The target is a DUF192 domain-containing protein from Bacillota.

Target sequence: MKIRNISKSNVLVKNGMLADNFFTRFKGLMGKKELKKGEALCIKPCKGIHTFFMRFNIDAVFINKKGKVCKIIKNLRPWKIAPYVKEAEMVIELPKGAVDEFMIEIGDKIVFRNL

Starting antibody Fv, with heavy (HC) and light (LC) chains each numbered sequentially: VH: QVQLQQSGADLVRPGASVKLSCTASGFTDTEYHIHWVKQRPEQGLEWIGRIDPGDSDAKYAPKFQDKATLTADTSSNTAYLQLSSLTSEDTAVYYCGRLFEEASWGQGTTLTVSS VL: DIVMTQSQKLMSTSVGDRVSITCKASQIVNKFVAWYQQKPGQSPKPLIYLASNRHTGVPDRFTGSGSGTDFTLTINNVQSDDLADYFCLQHASTPYTFGAGTKLELK

Backbone model:
């Protein structure tokens, strides 16, 4: 699945994975060694995440029902629980540093191409 | 072909309000922003803001927060820039357009504020 | 606000020359810089997006380069049709901001 940031006019993710059922949403990135450049995990529906059993840091971008970025957490370490985000519909888990690399801001419009 | 047609030149008195229009045609994508830009010879190009026509969500440069109002009418593919409490500082050419990768600019609307 | 500085307001050149127009950001903008060409009485014409990608229909003699804070628009084999104003724009952070422009003229 390809992910674009309309507000920045760029491709954010070329090969996104979707976690949209109970098992995949619970598993997330648990046990994975890394998340490579251009990869992401999209979790939908989602209002909060954890990094238990993860082996690396991530950036987390929370998206509301309008497709807008509503929360950003940079460099989220393993063994943490992120704050609950009431308005979030989905979370994009990115390699650490991606938020800074792609200059992602609150209010940015994110669209998903199937994918 | 992609085109943005702007409303014609306008001459208005100080203290009035004006509503400039920008009609899009030839766009094949449904997710885009319309940006507005002010141009004066001495101050160059200034980004006023942008609107998401799909949900009428607008973002403004702080300088224009209390001067400009962006709206859109999806049934006519038209975006609007309303300028209030006009002064001589509002005399400029105003452009609408898509910026960045999908860049396309309208022809510009000359606004003159004179007593 | 991020200030985009085009240090040369005016550049004189000859047909066939190579010119480089620079743009410097006051903060890191990574690759989120666009370049526009504007002729008198006309709207800006898009040249470059995301620092280095040419828009459709832009001749190969226009190249964009740079990342971070320092950006360059290079015009090889300048043509008389290239005589115009050139503006950079950053879109890394709102408010989006333009450089003051560089005018390219014949000697």
């Amino acid at each position: 699945m390809k992910i674009r940031n309309i507000s920045k006019s760029n491709v954010l993710v070329k090969n996104g994975m979707l976690a949209d059922n109970f098992f995949t949403r619970f598993k997330g990135l648990m046990g994975k060694k890394e998340l490579k450049k251009g990869e992401a995990l999209c979790i939908k529906p989602c209002k909060g995440i954890h990094t238990f059993f993860m082996r690396f840091n991530i950036d987390a971008v929370f998206i509301n029902k309008k497709g807008k970025v509503c929360k950003i957490i940079k460099n989220l370490r393993p063994w943490k629980i992120a704050p609950y985000v009431k308005e979030a519909e989905m979370v994009i888990e990115l390699p650490k540093g991606a938020v800074d690399e792609f200059m992602i801001e609150i209010g940015d419009k994110i669209v998903f191409r199937n994918l | 072909q992609v085109q943005l047609q702007q409303s014609g030149a306008d001459l208005v008195r100080p203290g009035a309000s004006v509503k400039l229009s920008c009609t899009a045609s030839g766009f094949t994508d449904t997710e885009y922003h319309i940006h507005w830009v002010k141009q004066r010879p001495e101050q160059g190009l200034e980004w006023i803001g942008r609107i998401d026509p799909g949900d009428s969500d607008a973002k403004y440069a702080p300088k224009f927060q209390d001067k400009a109002t962006l709206t859109a009418d999806t049934s006519s593919n038209t975006a609007y820039l309303q300028l209030s409490s006009l002064t001589s500082e509002d005399t400029a050419v105003y452009y609408c357009g898509r910026l960045f990768e999908e860049a396309s600019w309208g022809q510009g609307t000359t606004l003159t504020v004179s007593s | 606000d991020i200030v985009m500085t085009q240090s040369q307001k005016l550049m004189s050149t000859s047909v066939g020359d190579r010119v480089s127009i620079t743009c410097k950001a006051s903060q890191i903008v990574n690759k989120f810089v666009a370049w526009y060409q504007q002729k008198p009485g006309q709207s800006p014409k898009p040249l470059i997006y995301l620092a280095s990608n040419r828009h459709t229909g832009v001749p190969d003699r226009f190249t964009g380069s740079g990342s971070g804070t320092d950006f360059t628009l290079t015009i090889n084999n300048v043509q008389s049709d290239d005589l115009a104003d050139y503006f950079c724009l950053q879109h890394a952070s709102t408010p989006y901001t333009f450089g003051a422009g560089t005018k390219l003229e014949l000697k």

All structures and outcomes described here were computed rather than measured.

## Step 1: HC Asp57

HC aspartate 57, in CDR-H2, was changed to glutamate. The aspartate had formed a salt bridge with target Lys68. The prediction was that the target would be held about equally tightly, so the starting design remained the parent. The longer acid kept the bridge, while HC Glu31 lost its contacts with target Ile6 and Lys109 at no apparent cost.

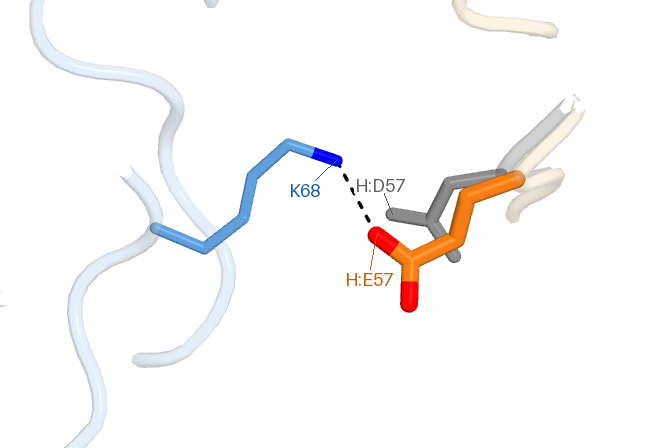
HC aspartate 57 (gray) to glutamate (orange), beside target Lys68 (blue). Here and below, any dashes link polar atoms that lie close in one sampled model; only those that persist from model to model count as bonds in the text.

## Step 2: LC Lys31

LC lysine 31, a CDR-L1 residue that grazed target Phe102, was changed to asparagine. Predicted binding after the replacement was reduced, and the parent was kept. Asparagine made no steady target contact. Lysine's reach or charge may have helped, but so faint a contact explained little.

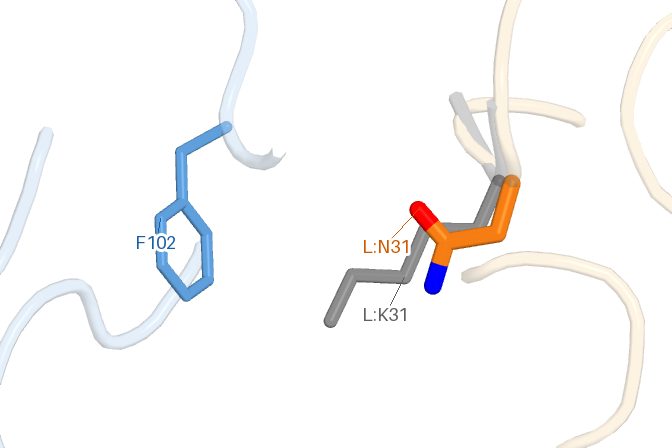
LC lysine 31 to asparagine, near target Phe102.

## Step 3: HC His33

HC histidine 33, which packed against target Ile6 and Ser7 from CDR-H1, was changed to tryptophan. The computed call was that binding was sharply down, and histidine stayed.

Tryptophan lay against target Ser7 and Lys109, and LC His91 and Tyr96 lost their hydrogen bonds to the target backbone at Lys8 and Ser7. The larger ring probably disturbed the seating of this loop, and new salt bridges to target Arg4 and Arg113 did not compensate.

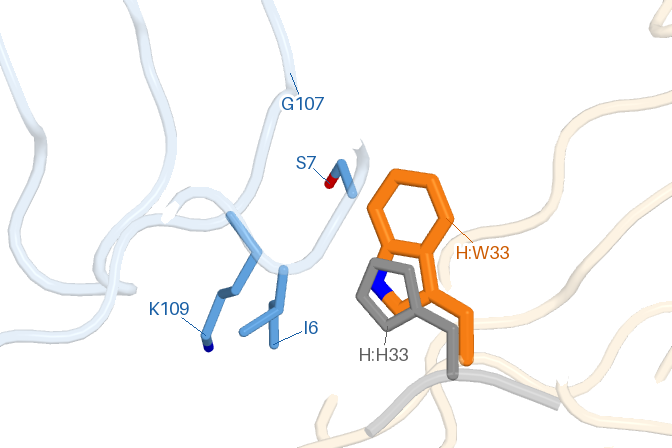
HC histidine 33 to tryptophan, with target Ile6, Ser7, Gly107 and Lys109.

## Step 4: HC Asp57

HC aspartate 57, salt-bridged to target Lys68, was changed to proline. The modelled hold on the target was about the same, and the parent stood.

Proline only brushed Lys68, but contacts appeared elsewhere, including a salt bridge from HC Arg50 to target Asp108. These may have offset the loss, or the acid may have been redundant because HC Asp52 and Asp55 also paired with Lys68.

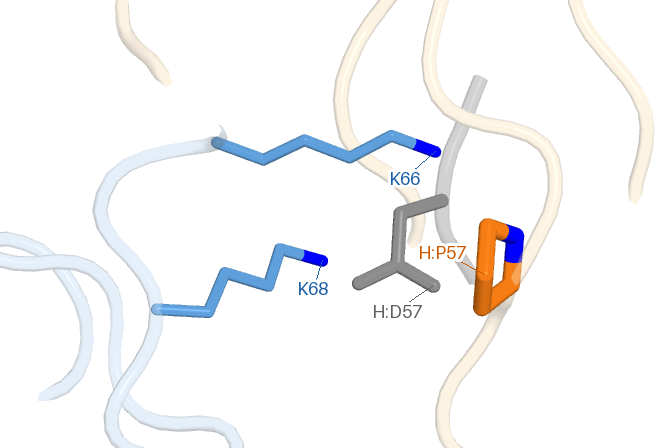
HC aspartate 57 to proline, with target Lys66 and Lys68.

## Step 5: LC Phe32

LC phenylalanine 32, in CDR-L1, was changed to tryptophan. Its ring had nestled against target Lys8, Asn10, Phe102 and Met103. Expected binding afterward was greatly reduced, and the replacement was dropped. Tryptophan touched the same residues, so the contacts did not explain the loss; the site may have been too snug for a larger ring.

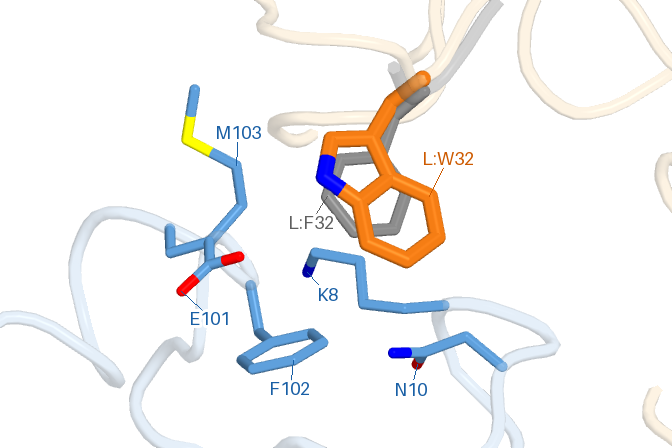
LC phenylalanine 32 to tryptophan, among target Lys8, Asn10, Phe102 and Met103.

## Step 6: HC Asp52

HC aspartate 52, which formed salt bridges from CDR-H2 to target Lys68 and Lys109, was changed to asparagine. The prediction put binding down, and aspartate was retained.

Asparagine lost both bridges and only skimmed target Ile6 and Lys109, although new bridges to target Arg4 and Arg113 formed elsewhere. Since the two side chains are similar in size, the missing negative charge was the likely cause.

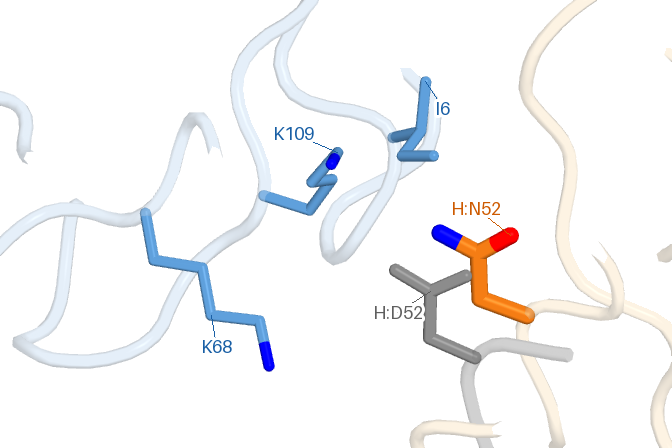
HC aspartate 52 to asparagine, with target Ile6, Lys68 and Lys109.

## Step 7: LC Ser93

LC serine 93, a CDR-L3 residue in slight contact with target Glu105, was changed to arginine. The target was predicted to be held more tightly, and this design became the parent.

Arginine packed along target Met103 and Glu105. Its long side chain probably covered surface that serine could not reach. Its charge may also have suited the glutamate, though no salt bridge appeared.

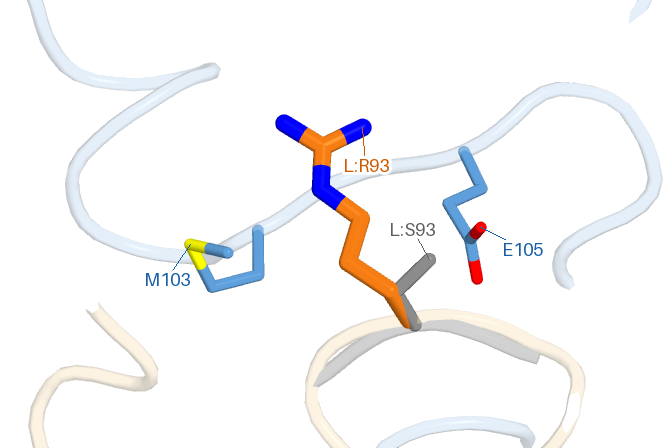
LC serine 93 to arginine, beside target Met103 and Glu105.

## Step 8: LC His91

LC histidine 91, in CDR-L3, was changed to tryptophan. The histidine had hydrogen-bonded to the backbone of target Lys8. Modelled binding afterward was essentially unchanged, and the step 7 parent stayed.

Tryptophan kept that bond and added packing on Lys8, while LC Arg93 bonded to the backbone of target Ile104. Losing the contacts of LC Tyr96 with target Ser7 and HC Glu31 with target Val111 may have cancelled these gains.

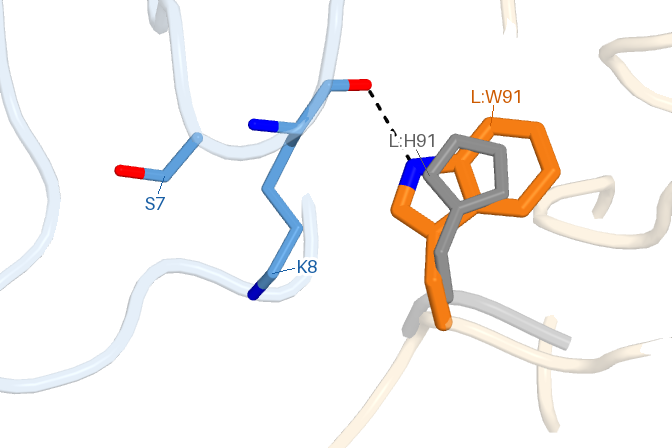
LC histidine 91 to tryptophan, with target Ser7 and Lys8.

## Step 9: LC His91

LC histidine 91, with its hydrogen bond to the target Lys8 backbone, was next changed to tyrosine. The computed call was that binding was up, and tyrosine joined LC Arg93 in the new parent.

Tyrosine traded the bond for packing against Lys8. HC His33 gained a hydrogen bond to target Ser7, and HC Arg50 no longer sat close to the like-charged target Lys68. Because tryptophan had also packed on Lys8, the benefit probably lay in doing so with a ring that better suited the surrounding contacts.

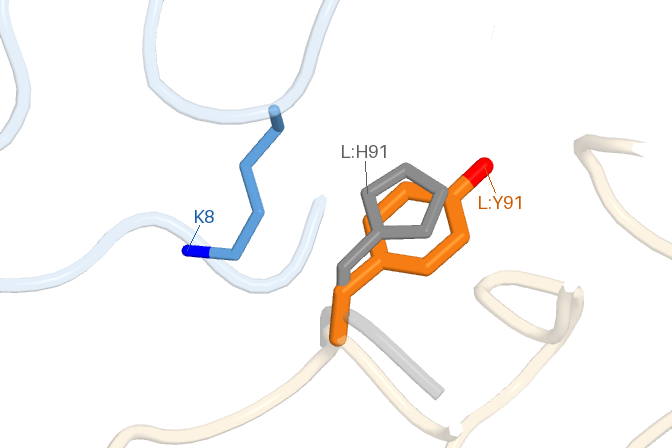
LC histidine 91 to tyrosine, beside target Lys8.

## Step 10: HC Arg50

HC arginine 50, in CDR-H2, was changed to serine. The arginine had lightly touched target Ser7, Gly107 and Asp108. The target was expected to be held about as tightly, so the parent was kept.

Serine had no lasting target contact, and HC His33 lost its hydrogen bond to target Ser7. HC Lys59 moved its backbone bond from target Ile106 to Gly107 and packed there, perhaps compensating.

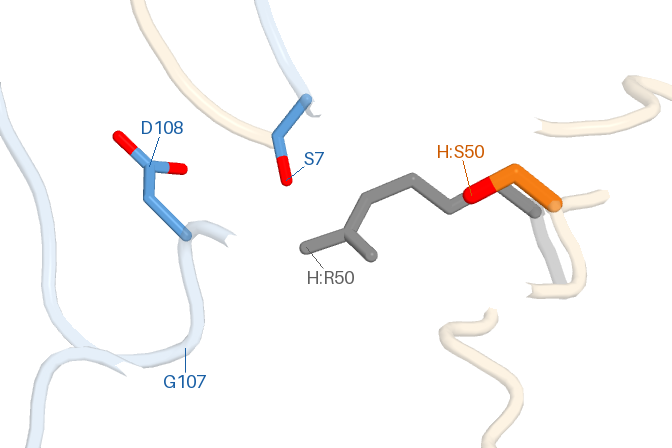
HC arginine 50 to serine, with target Ser7, Gly107 and Asp108.

## Step 11: HC Glu101

HC glutamate 101, in CDR-H3, was changed to glutamine. It had bonded to target Arg4 and Ser9 in the starting design but only grazed them in this parent. Predicted binding afterward was about level, and glutamate stayed. Glutamine brushed Ser9, to which HC Glu102 gained a hydrogen bond. The charge apparently contributed little in this setting.

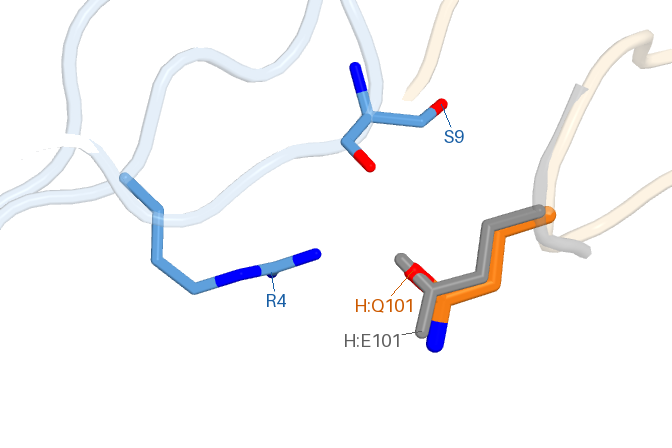
HC glutamate 101 to glutamine, near target Arg4 and Ser9.

## Step 12: HC Arg50

HC arginine 50, in loose contact with target Ser7, Gly107 and Asp108, was changed to glutamate. The prediction left binding flat, and the parent stood.

Glutamate just reached Ser7. HC Lys59 gained a salt bridge to target Asp108, while it and HC His33 each lost a hydrogen bond. Tolerance of both shortening and charge reversal suggested that position 50 carried little of the interface.

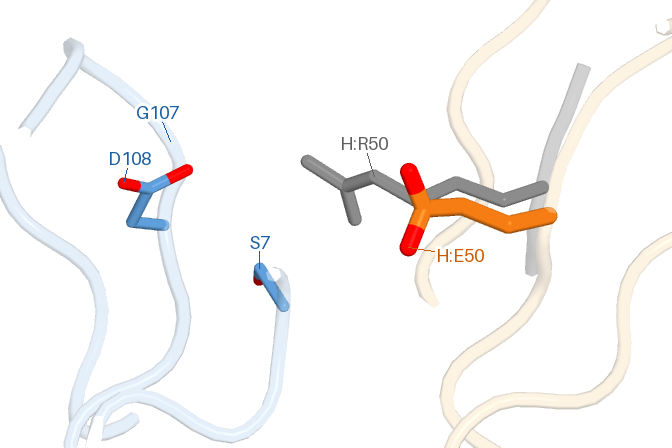
HC arginine 50 to glutamate, with target Ser7, Gly107 and Asp108.

## Step 13: LC Leu50

LC leucine 50, in CDR-L2, was changed to phenylalanine. Leucine had rested on target Asn10 at the start but had no steady contact in this parent. The modelled hold on the target was tighter, and this design became the parent.

Phenylalanine touched Asn10 lightly, and LC Tyr96 gained packing against target Lys8. With so little direct contact, the ring may have acted by settling the light chain against the target.

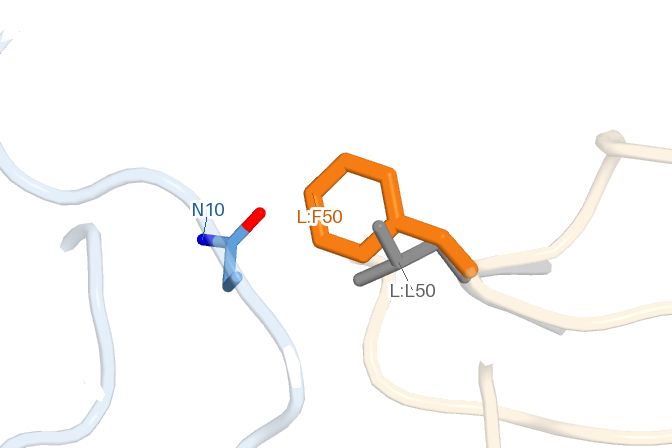
LC leucine 50 to phenylalanine, near target Asn10.

## Step 14: HC Tyr32

HC tyrosine 32, a CDR-H1 residue that skimmed target Ile6, was changed to lysine. Computed binding afterward was much the same, and the replacement was not carried forward. Lysine sat near the like-charged target Arg4, and HC Glu31 lost its packing on target Val111. Neither had an evident cost, suggesting a peripheral position.

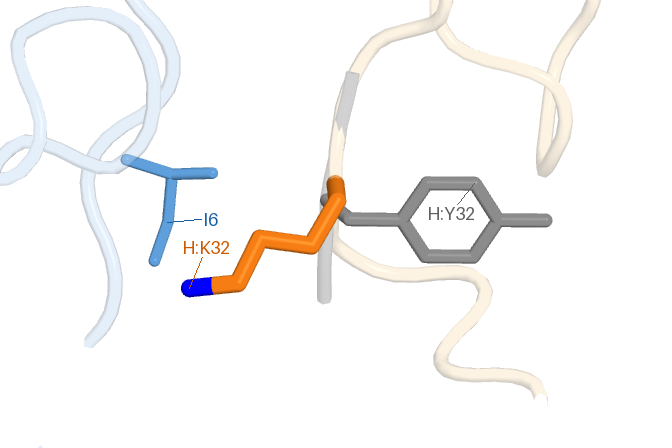
HC tyrosine 32 to lysine, near target Ile6.

## Step 15: LC Phe50

LC phenylalanine 50, in light contact with target Asn10, was changed to valine. The call was that predicted binding was down, and phenylalanine stayed.

Valine made no stable target contact, and LC Tyr96 lost its packing on target Lys8. This mirrored step 13 and supported the inference that the ring offered a reach or shape that both smaller aliphatic residues lacked.

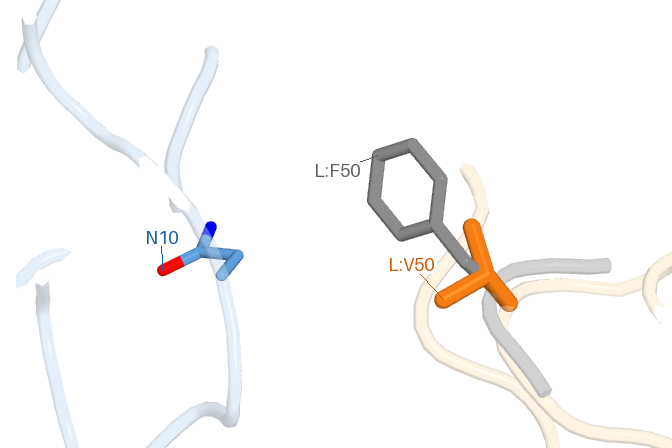
LC phenylalanine 50 to valine, near target Asn10.

## The resulting design and what the target favored

The best design came from step 13 and combined LC serine 93 to arginine, LC histidine 91 to tyrosine and LC leucine 50 to phenylalanine. It was predicted to bind far better than the starting design, with a confidently modelled interface.

Final sequence: VH: QVQLQQSGADLVRPGASVKLSCTASGFTDTEYHIHWVKQRPEQGLEWIGRIDPGDSDAKYAPKFQDKATLTADTSSNTAYLQLSSLTSEDTAVYYCGRLFEEASWGQGTTLTVSS VL: DIVMTQSQKLMSTSVGDRVSITCKASQIVNKFVAWYQQKPGQSPKPLIYFASNRHTGVPDRFTGSGSGTDFTLTINNVQSDDLADYFCLQYARTPYTFGAGTKLELK

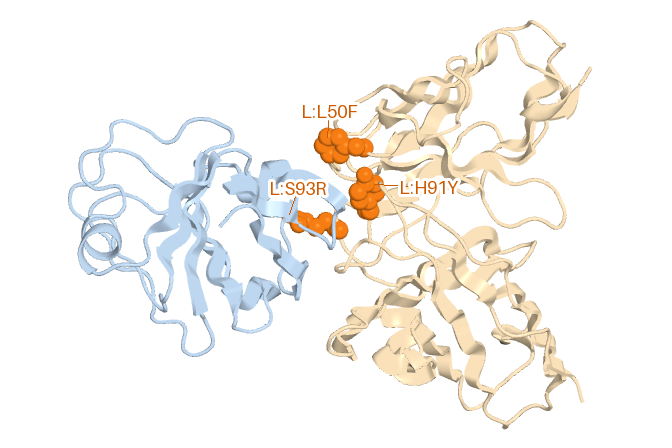
The whole final complex, with the target pale blue, the binder pale orange and side chains that differ from the start as orange spheres.

The predictions favored light-chain packing around target Lys8, Asn10 and the stretch from Phe102 to Glu105. That meant phenylalanine at LC 32 and 50, tyrosine at LC 91 and the long arginine at LC 93. On the heavy chain, they favored the compact histidine at HC 33 against target Ser7, and an acid at HC 52 between target Lys68 and Lys109. LC Asn30, Ala92 and Thr94 and HC Asp55 also made polar contacts in the final model, but were never varied.

HC 32, 50, 57 and 101 tolerated the replacements tried without predicted gain. The predictions argued against neutralizing HC Asp52, placing asparagine at LC 31 or shrinking LC 50, and most strongly against tryptophan at HC 33 or LC 32, where a smaller ring already packed against the target.